# An Acid Among Greasy Neighbours: Reading One Binding Site

What should a binder do with a lone aspartate in a strand that is otherwise mostly greasy? That acid is the most distinctive feature of our site, on a periplasmic protein-like protein from Terriglobia. Every structure and every outcome discussed here is computed; nothing has been measured.

Target sequence: MSNTMIMTRFAWAFIYAANALAGDIVIHLDDAAIPSRQVIRYQCDSNAPKLGLPDGPFQVEYINAGGNSLAVLPISGKPVIFANVLSGSGARYAAQQYIWWEAAGRSVSLTSDTLAGKVESICRRVNAK

Starting binder sequence: SQRREFSADDADNAESPGEVLQRALERVFGLDENAALTAESITVDGNTLTLLVTYTRGDEVRRYRLLFVRQ

The aspartate is the target's D24. Its strand, running from G23 to L29, lies between two binder strands, strand 1 and strand 4, and pairs with both through backbone hydrogen bonds. In the starting design, the binder's R3 and R65 both form salt bridges with D24. Elsewhere, binder strand 2 pairs with the target strand around P79 and I81, and a binder helix covers I25, I27 and L70.

We change one binder residue at a time, always on the best design so far. A swap is carried forward only if the variant is predicted to be better; otherwise it is dropped. Try to guess each answer before reading it.

## Where strand 4 begins, and the loop near Q96

Any predicted binding penalty from R63→Q? R63 sits at the start of binder strand 4, where its backbone hydrogen-bonds with the backbone of the target's A22. The swap removes a positive charge.

Result: None predicted, and no bonus either. Q63 keeps the same backbone pairing with A22. Since that bond doesn't depend on the side chain, the lost charge probably matters little here.

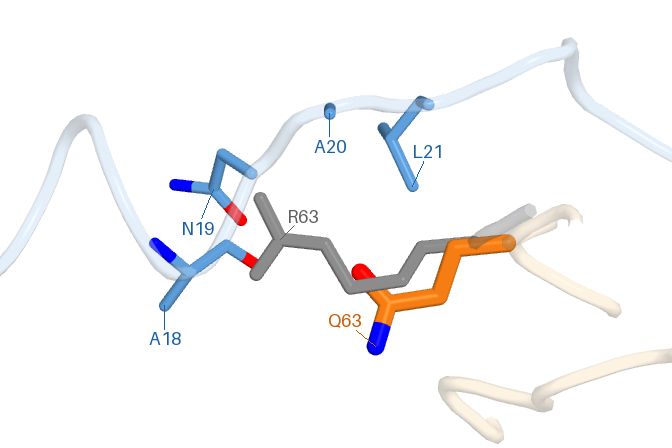
Close-up of R63→Q, with the old side chain in gray, the new one in orange, and the target's A18, N19, A20 and L21 in blue. Throughout, dashed lines are the polar contacts of just the one model drawn; the text follows the consensus of the predictions, so the two can differ.

Could E33→Q give the binder a tighter hold on the target? E33 lies in the loop after the helix, only just within reach of the target's Q96. The swap trades an acid for a neutral side chain of similar size.

Result: No, the predicted hold stays similar. Q33 now rests against Q96 and Q97, yet the best design so far keeps its place. Contact between polar side chains at a loop probably adds little.

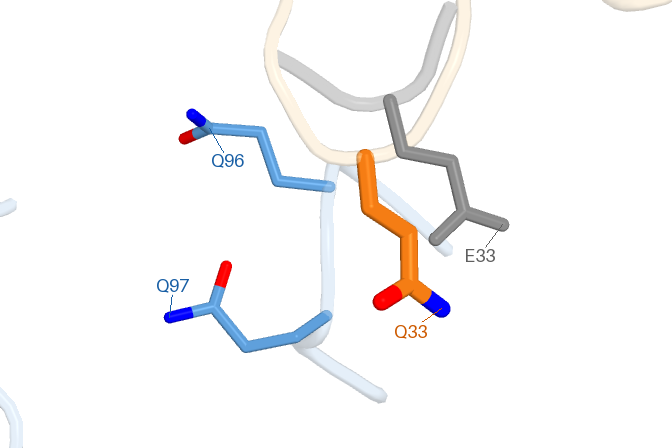
Close-up of E33→Q beside the target's Q96 and Q97.

## The middle strands, facing R37 and I63

Is the predicted binding lower or higher after I42→T? I42, in binder strand 2, lies against the target's R37 and I63, and its backbone also hydrogen-bonds to R37. Threonine is smaller and more polar.

Result: Neither; the prediction is essentially the same. T42 still touches R37 but loses I63 and the backbone bond to R37. Elsewhere, the backbone of the binder's A35 gains a hydrogen bond to Q96, which may offset part of the loss.

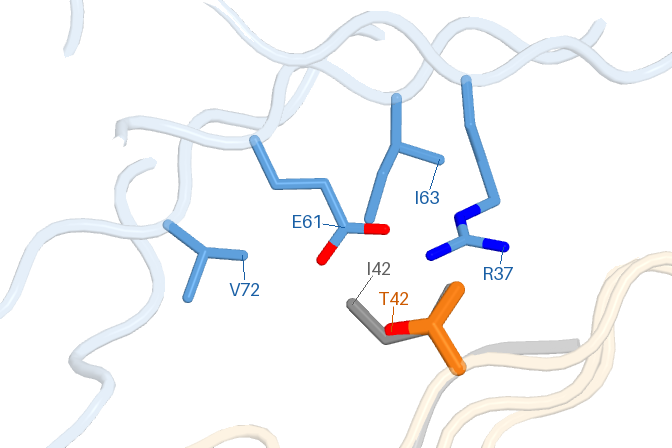
Close-up of I42→T near the target's R37, E61, I63 and V72.

Is the L49→W variant going to bind the target worse? L49, in binder strand 3, nestles against the target's P35 and I63. Tryptophan is far larger and aromatic.

Result: No, about equally, according to the prediction. W49 keeps P35 and I63 and spreads to S36, N64 and A65, while R63 gains contact with L21. In exchange, A39 lets go of V72, L67 of D24 and F68 of A65. The larger side chain's gains are probably balanced by those losses.

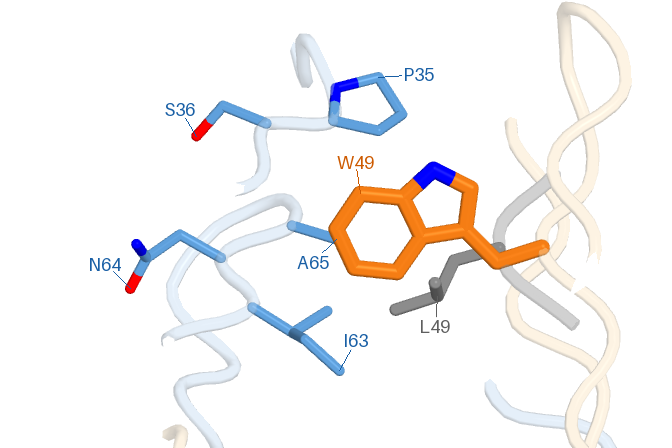
Close-up of L49→W with the target's P35, S36, I63, N64 and A65.

## The helix and the binder's two ends

What is the best estimate: does F29→L strengthen, weaken or preserve binding? F29, on the binder's helix, presses against the target's I25. The swap gives up an aromatic ring but stays greasy.

Result: Preserves it, by this computed estimate. L29 lies against I25 just as F29 did. A greasy partner is probably enough for I25 here, ring or no ring.

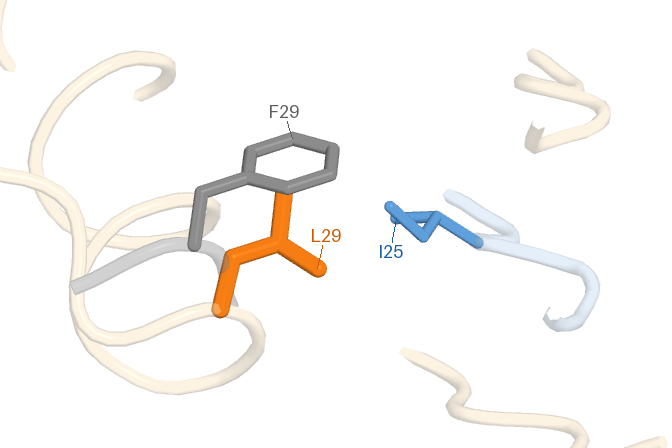
Close-up of F29→L against the target's I25.

Is the predicted binding worse or better with S1→W? S1 is the binder's first residue, loosely placed near the target's L21, A22 and G23. The swap puts a large aromatic side chain on the chain's end.

Result: Neither; the prediction is unchanged. W1 now lies against G23 and D24, and Q22 on the helix gains A83. But R3 loses its contact with V26, so the new aromatic surface may simply be paid for next door.

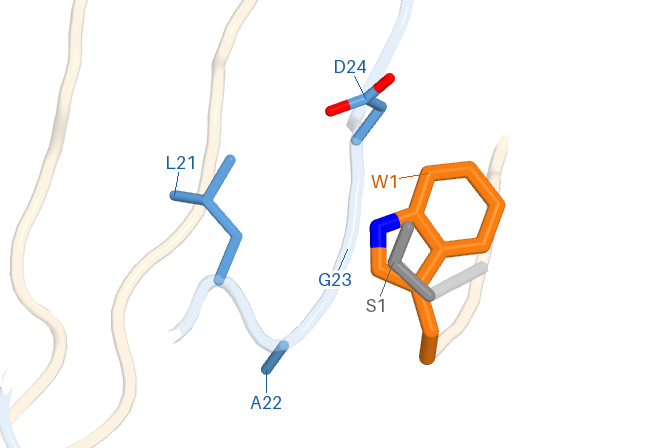
Close-up of S1→W near the target's L21, A22, G23 and D24.

Any predicted penalty from R70→G? R70, near the end of strand 4, looks busy: it lies along the target's L29 and A33, and its side chain hydrogen-bonds to the backbone of D31 and A33. Glycine removes that side chain altogether.

Result: None predicted, and no bonus either. G70 sits only loosely near L29 and D31. A39 also loses V72, and Q71 loses its backbone pairing with L29. The contacts alone would suggest a cost, so they don't explain this result; perhaps the long, charged side chain contributes little overall.

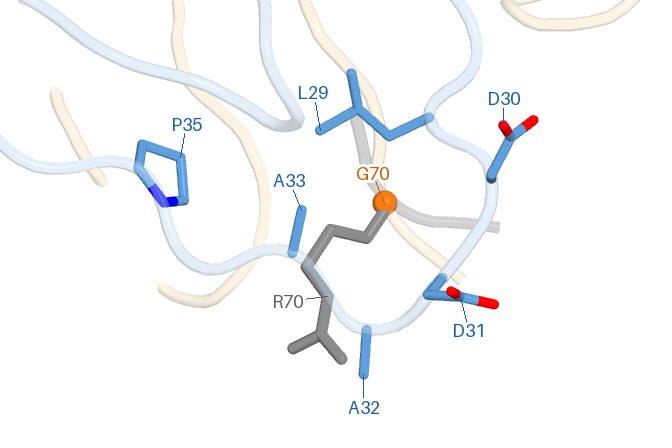
Close-up of R70→G near the target's L29, D30, D31, A32, A33 and P35.

## The I81 strand and the loop at G67

Could L37→R give a tighter hold? L37, in binder strand 2, pairs backbone to backbone with the target's I81 and covers it with its side chain. The swap replaces a greasy residue with a long, charged one.

Result: No, the predicted hold stays similar. R37 keeps both the pairing and the contact with I81. Nearby, L66 gains I27 while R62 loses A22. The carbon-rich stem of arginine can probably stand in for leucine against I81.

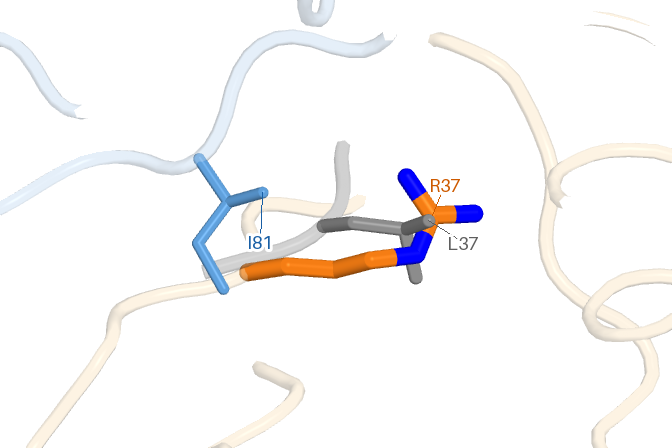
Close-up of L37→R at the target's I81.

Is the predicted binding lower or higher after P17→R? P17 opens the binder's helix and touches the target's G67. The swap adds length and positive charge.

Result: Neither; essentially the same, by prediction. R17 still touches G67 and gains no other lasting partner. Glycine has no side chain to engage, so the extra length probably finds little to use.

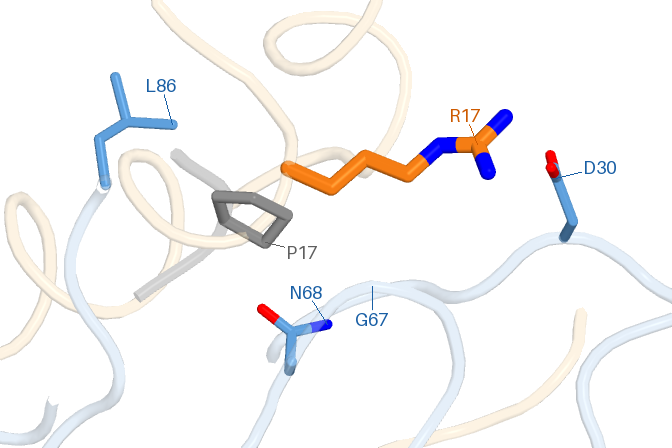
Close-up of P17→R near the target's D30, G67, N68 and L86.

## The far end of strand 4, and the strand from K78 to V80

Is the F68→L variant going to bind the target worse? F68, in strand 4, spreads its ring over the target's I27, L29, A65 and N68. Leucine is greasy too, but smaller.

Result: No, better, according to the prediction. L68 is carried forward into the best design so far, even though it keeps only I27. Elsewhere, G18 gains a backbone pairing with G67, and Q22 gains A83. Meanwhile, Q2 loses its pairing with A22, V53 loses I81, and R3 exchanges its salt bridge with D24 for simple contact. The contacts don't explain the gain; the smaller side chain may simply be less crowded.

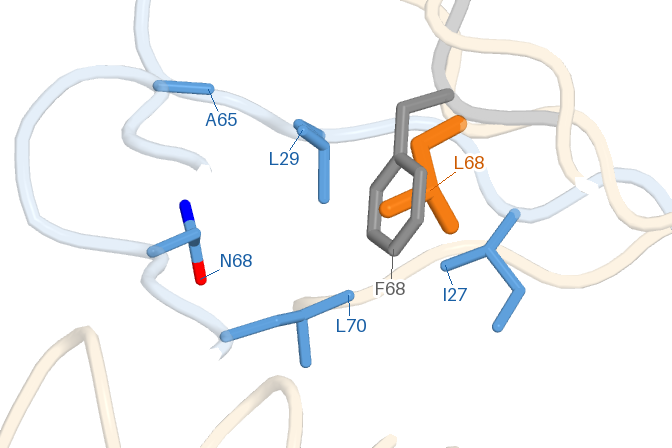
Close-up of F68→L near the target's I27, L29, A65, N68 and L70.

What is the best estimate for T38→I: stronger, weaker or preserved binding? T38, in binder strand 2, lies against the target's P79 and V80. Isoleucine is larger and fully greasy.

Result: Preserves it, by this computed estimate. I38 keeps P79 and V80 and adds K78. Threonine probably already covers enough of this patch that extra bulk brings little.

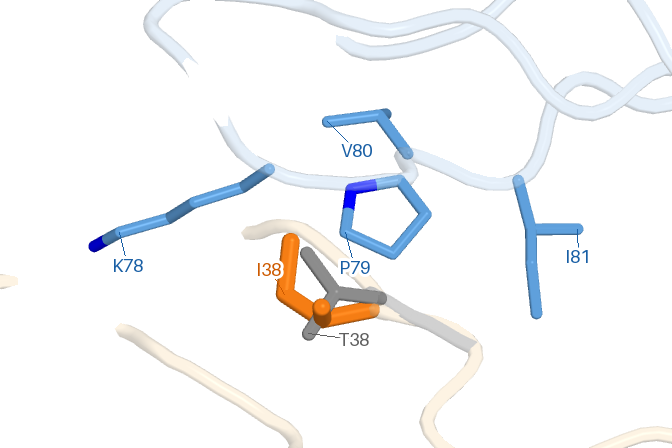
Close-up of T38→I with the target's K78, P79, V80 and I81.

## Strand 4 beside G23, and the loop again

Is the predicted binding worse or better with Y64→H? Y64, in strand 4, lies over the target's A22, G23 and I25. Histidine is also aromatic, but smaller and more polar.

Result: Neither; unchanged in the prediction. H64 keeps A22 and I25, and its side chain now hydrogen-bonds to the backbone of G23. L67 also gains contact with D24. The new polar bond may make up for the smaller ring.

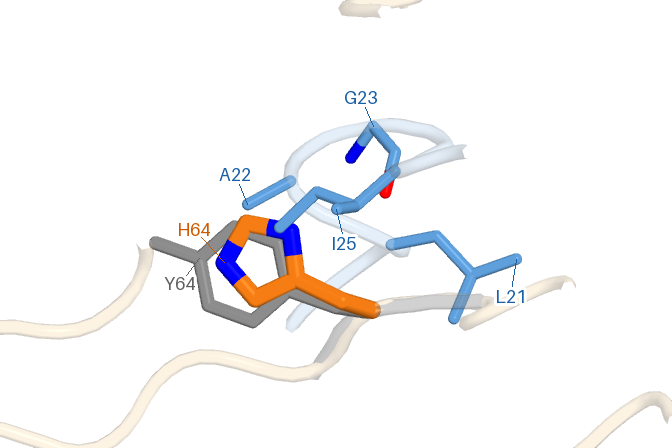
Close-up of Y64→H near the target's L21, A22, G23 and I25.

Any predicted penalty from D32→A? D32 sits in the loop after the helix, at the edge of Q96's reach. Alanine takes away both its charge and most of its side chain.

Result: Yes, a predicted penalty. A32 has no lasting contact with the target. Elsewhere, L67 gains D24, but G18 loses its backbone pairing with G67, and A39 loses V72. D32 touched so little to begin with that the contacts don't really explain the loss.

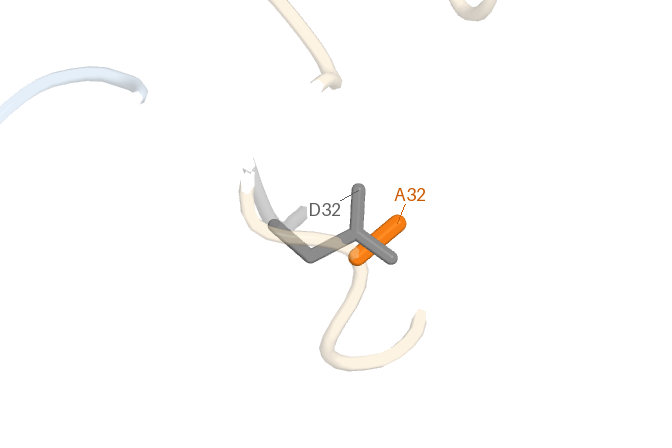
Close-up of D32→A, where no target residue is close enough to be drawn.

## Around I27 and D24

Could L66→I give the binder a tighter hold? L66, in strand 4, touches the target's I25 and I27. The two side chains are equally greasy and differ only in shape.

Result: Yes, a tighter predicted hold, and I66 joins L68 in the best design so far. I66 keeps I25 but leaves I27, which the helix residue V20 now takes up. E19 gains L86, and Q2 regains its pairing with A22. On the other side, A8 loses its pairing with H28, P17 its contact with G67, and G18 its pairing with G67. The contacts are mixed, though handing greasy I27 to greasy V20 may help.

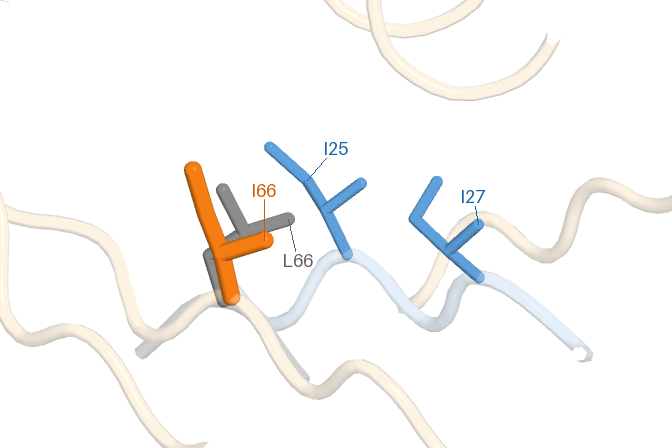
Close-up of L66→I near the target's I25 and I27.

Is the predicted binding lower or higher after R65→K? R65 has a salt bridge with the target's D24, contact with L21, and backbone pairing with G23 and I25. Lysine is also positively charged.

Result: Neither; essentially the same, by prediction. K65 keeps L21 and the pairing but loses the direct salt bridge. A39 gains V72, while Q22 loses V85 and R63 loses L21 and its bond to the backbone of N19. A positive charge near D24 may be enough even without a close bridge.

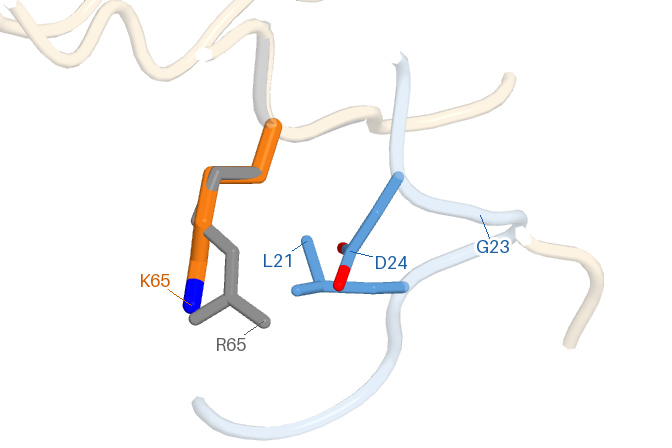
Close-up of R65→K near the target's L21, G23 and D24.

Is the V20→S variant going to bind the target worse? V20, on the helix, rests against the target's I27. Serine is smaller and polar.

Result: Yes, far worse, according to the prediction. S20 leaves I27 and ends up only loosely near N68. A8 regains its pairing with H28, and L67 gains V26, but neither rescues the variant. A polar side chain probably can't replace valine against greasy I27.

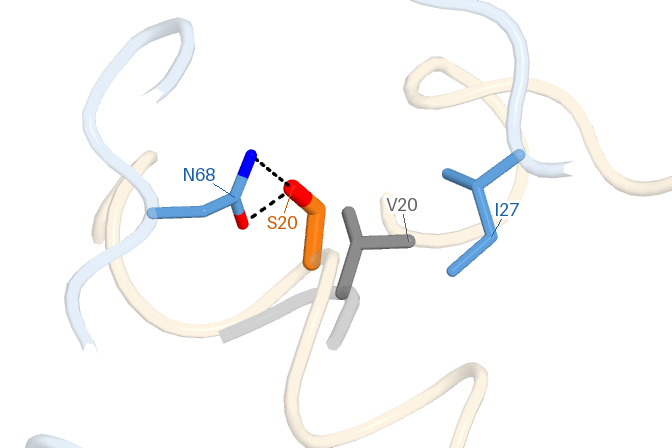
Close-up of V20→S near the target's I27 and N68.

## H28 and its partners

What is the best estimate for E5→H: stronger, weaker or preserved binding? E5, in strand 1, touches the target's V26 and hydrogen-bonds to H28. The swap replaces an acid with a second histidine.

Result: Weakens it greatly, by this computed estimate. Yet H5 keeps V26 and the bond to H28, and the only loss recorded is Q2's pairing with A22. The contacts don't account for so large a drop; the missing negative charge beside H28 may be part of it.

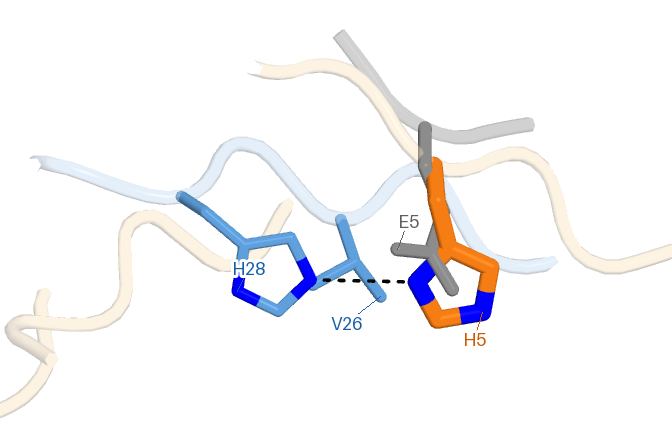
Close-up of E5→H near the target's V26 and H28.

Is the predicted binding worse or better with V69→Y? V69, in strand 4, pairs backbone to backbone with the target's I27 and L29. Tyrosine is much larger and aromatic.

Result: Worse, by prediction. Y69 keeps the pairing and even gains V26 and H28, and Q71 gains H28 as well, while R70 loses A33. More contact doesn't bring a better prediction here, and the contacts don't say why. Tyrosine may be too bulky for the spot.

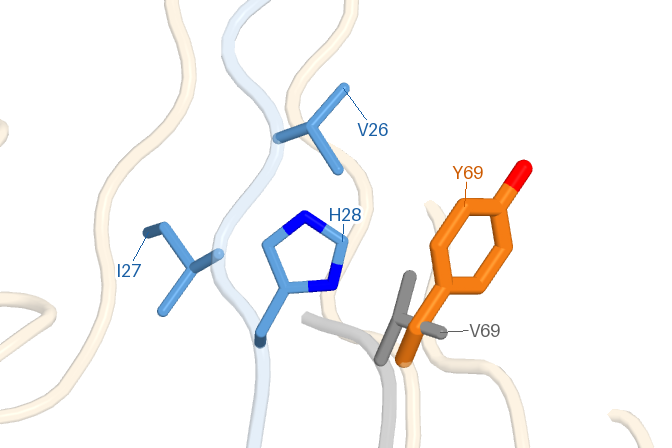
Close-up of V69→Y near the target's V26, I27 and H28.

## Back to P79 and V80

Any predicted penalty from T38→G? We return to T38, still lying against the target's P79 and V80. This time the side chain goes altogether.

Result: Yes, a predicted penalty. G38 is left only loosely near P79, V80 and I81, although L67 gains V26 and Q71 gains a hydrogen bond to H28. With isoleucine holding level earlier, the likely reading is that this position needs some side chain, and threonine is enough.

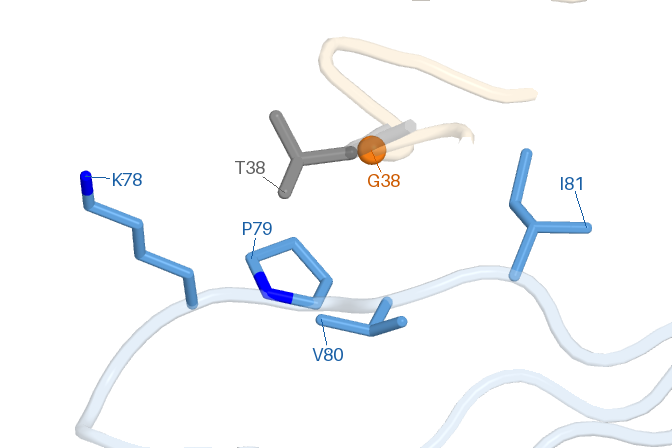
Close-up of T38→G near the target's K78, P79, V80 and I81.

## The best design, and what this target wants

The overall best design is the start plus F68→L + L66→I, and it is predicted to bind far better than the start. Its modelled interface is confident, with R65 bridging D24, E5 bonded to H28, and V20 against I27.

Final binder sequence: SQRREFSADDADNAESPGEVLQRALERVFGLDENAALTAESITVDGNTLTLLVTYTRGDEVRRYRILLVRQ

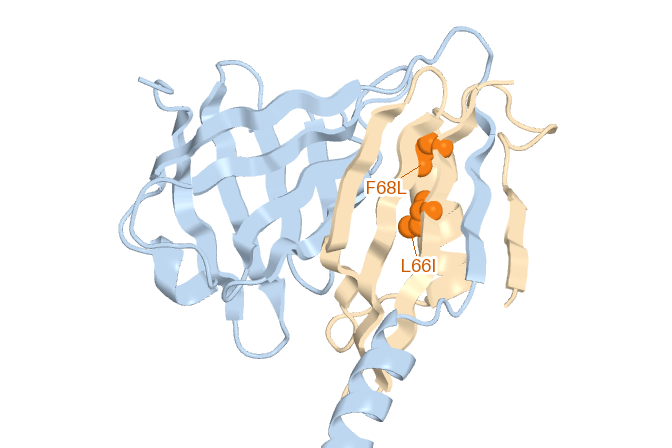
The whole final complex, with the target in pale blue, the binder in pale orange, and the side chains that differ from the start as orange spheres.

What, then, do the predictions favor? First, a frame: binder strands 1 and 4 pairing with the target strand from A22 to L29, and strand 2 pairing with P79 and I81. Swaps at 63, 65 and 37 leave their own backbone pairing intact and the prediction level.

Within that frame, they favor a greasy side chain at 20 to meet I27, and warn strongly against serine there. At 68 they prefer leucine to phenylalanine, and at 66 isoleucine to leucine, the latter tested only with L68 already in place. At 69 they prefer valine to tyrosine, so bulk along strand 4 is not a safe bet.

Near the charged and polar residues, they favor keeping glutamate at 5, facing H28, rather than histidine. At 65, arginine and lysine do equally well near D24; no uncharged residue was tried, so the need for charge is unproven. Aspartate at 32 is preferred to alanine, for reasons the contacts leave open.

At 38, threonine or isoleucine will do against P79 and V80, but glycine is best avoided. The single swaps tried at 1, 17, 29, 33, 42, 49, 63, 64 and 70 made no clear difference, which suggests tolerance there, though not for every residue.

The broader lesson is to count contacts with caution. F68→L gives some up and is predicted better; V69→Y adds some and is predicted worse.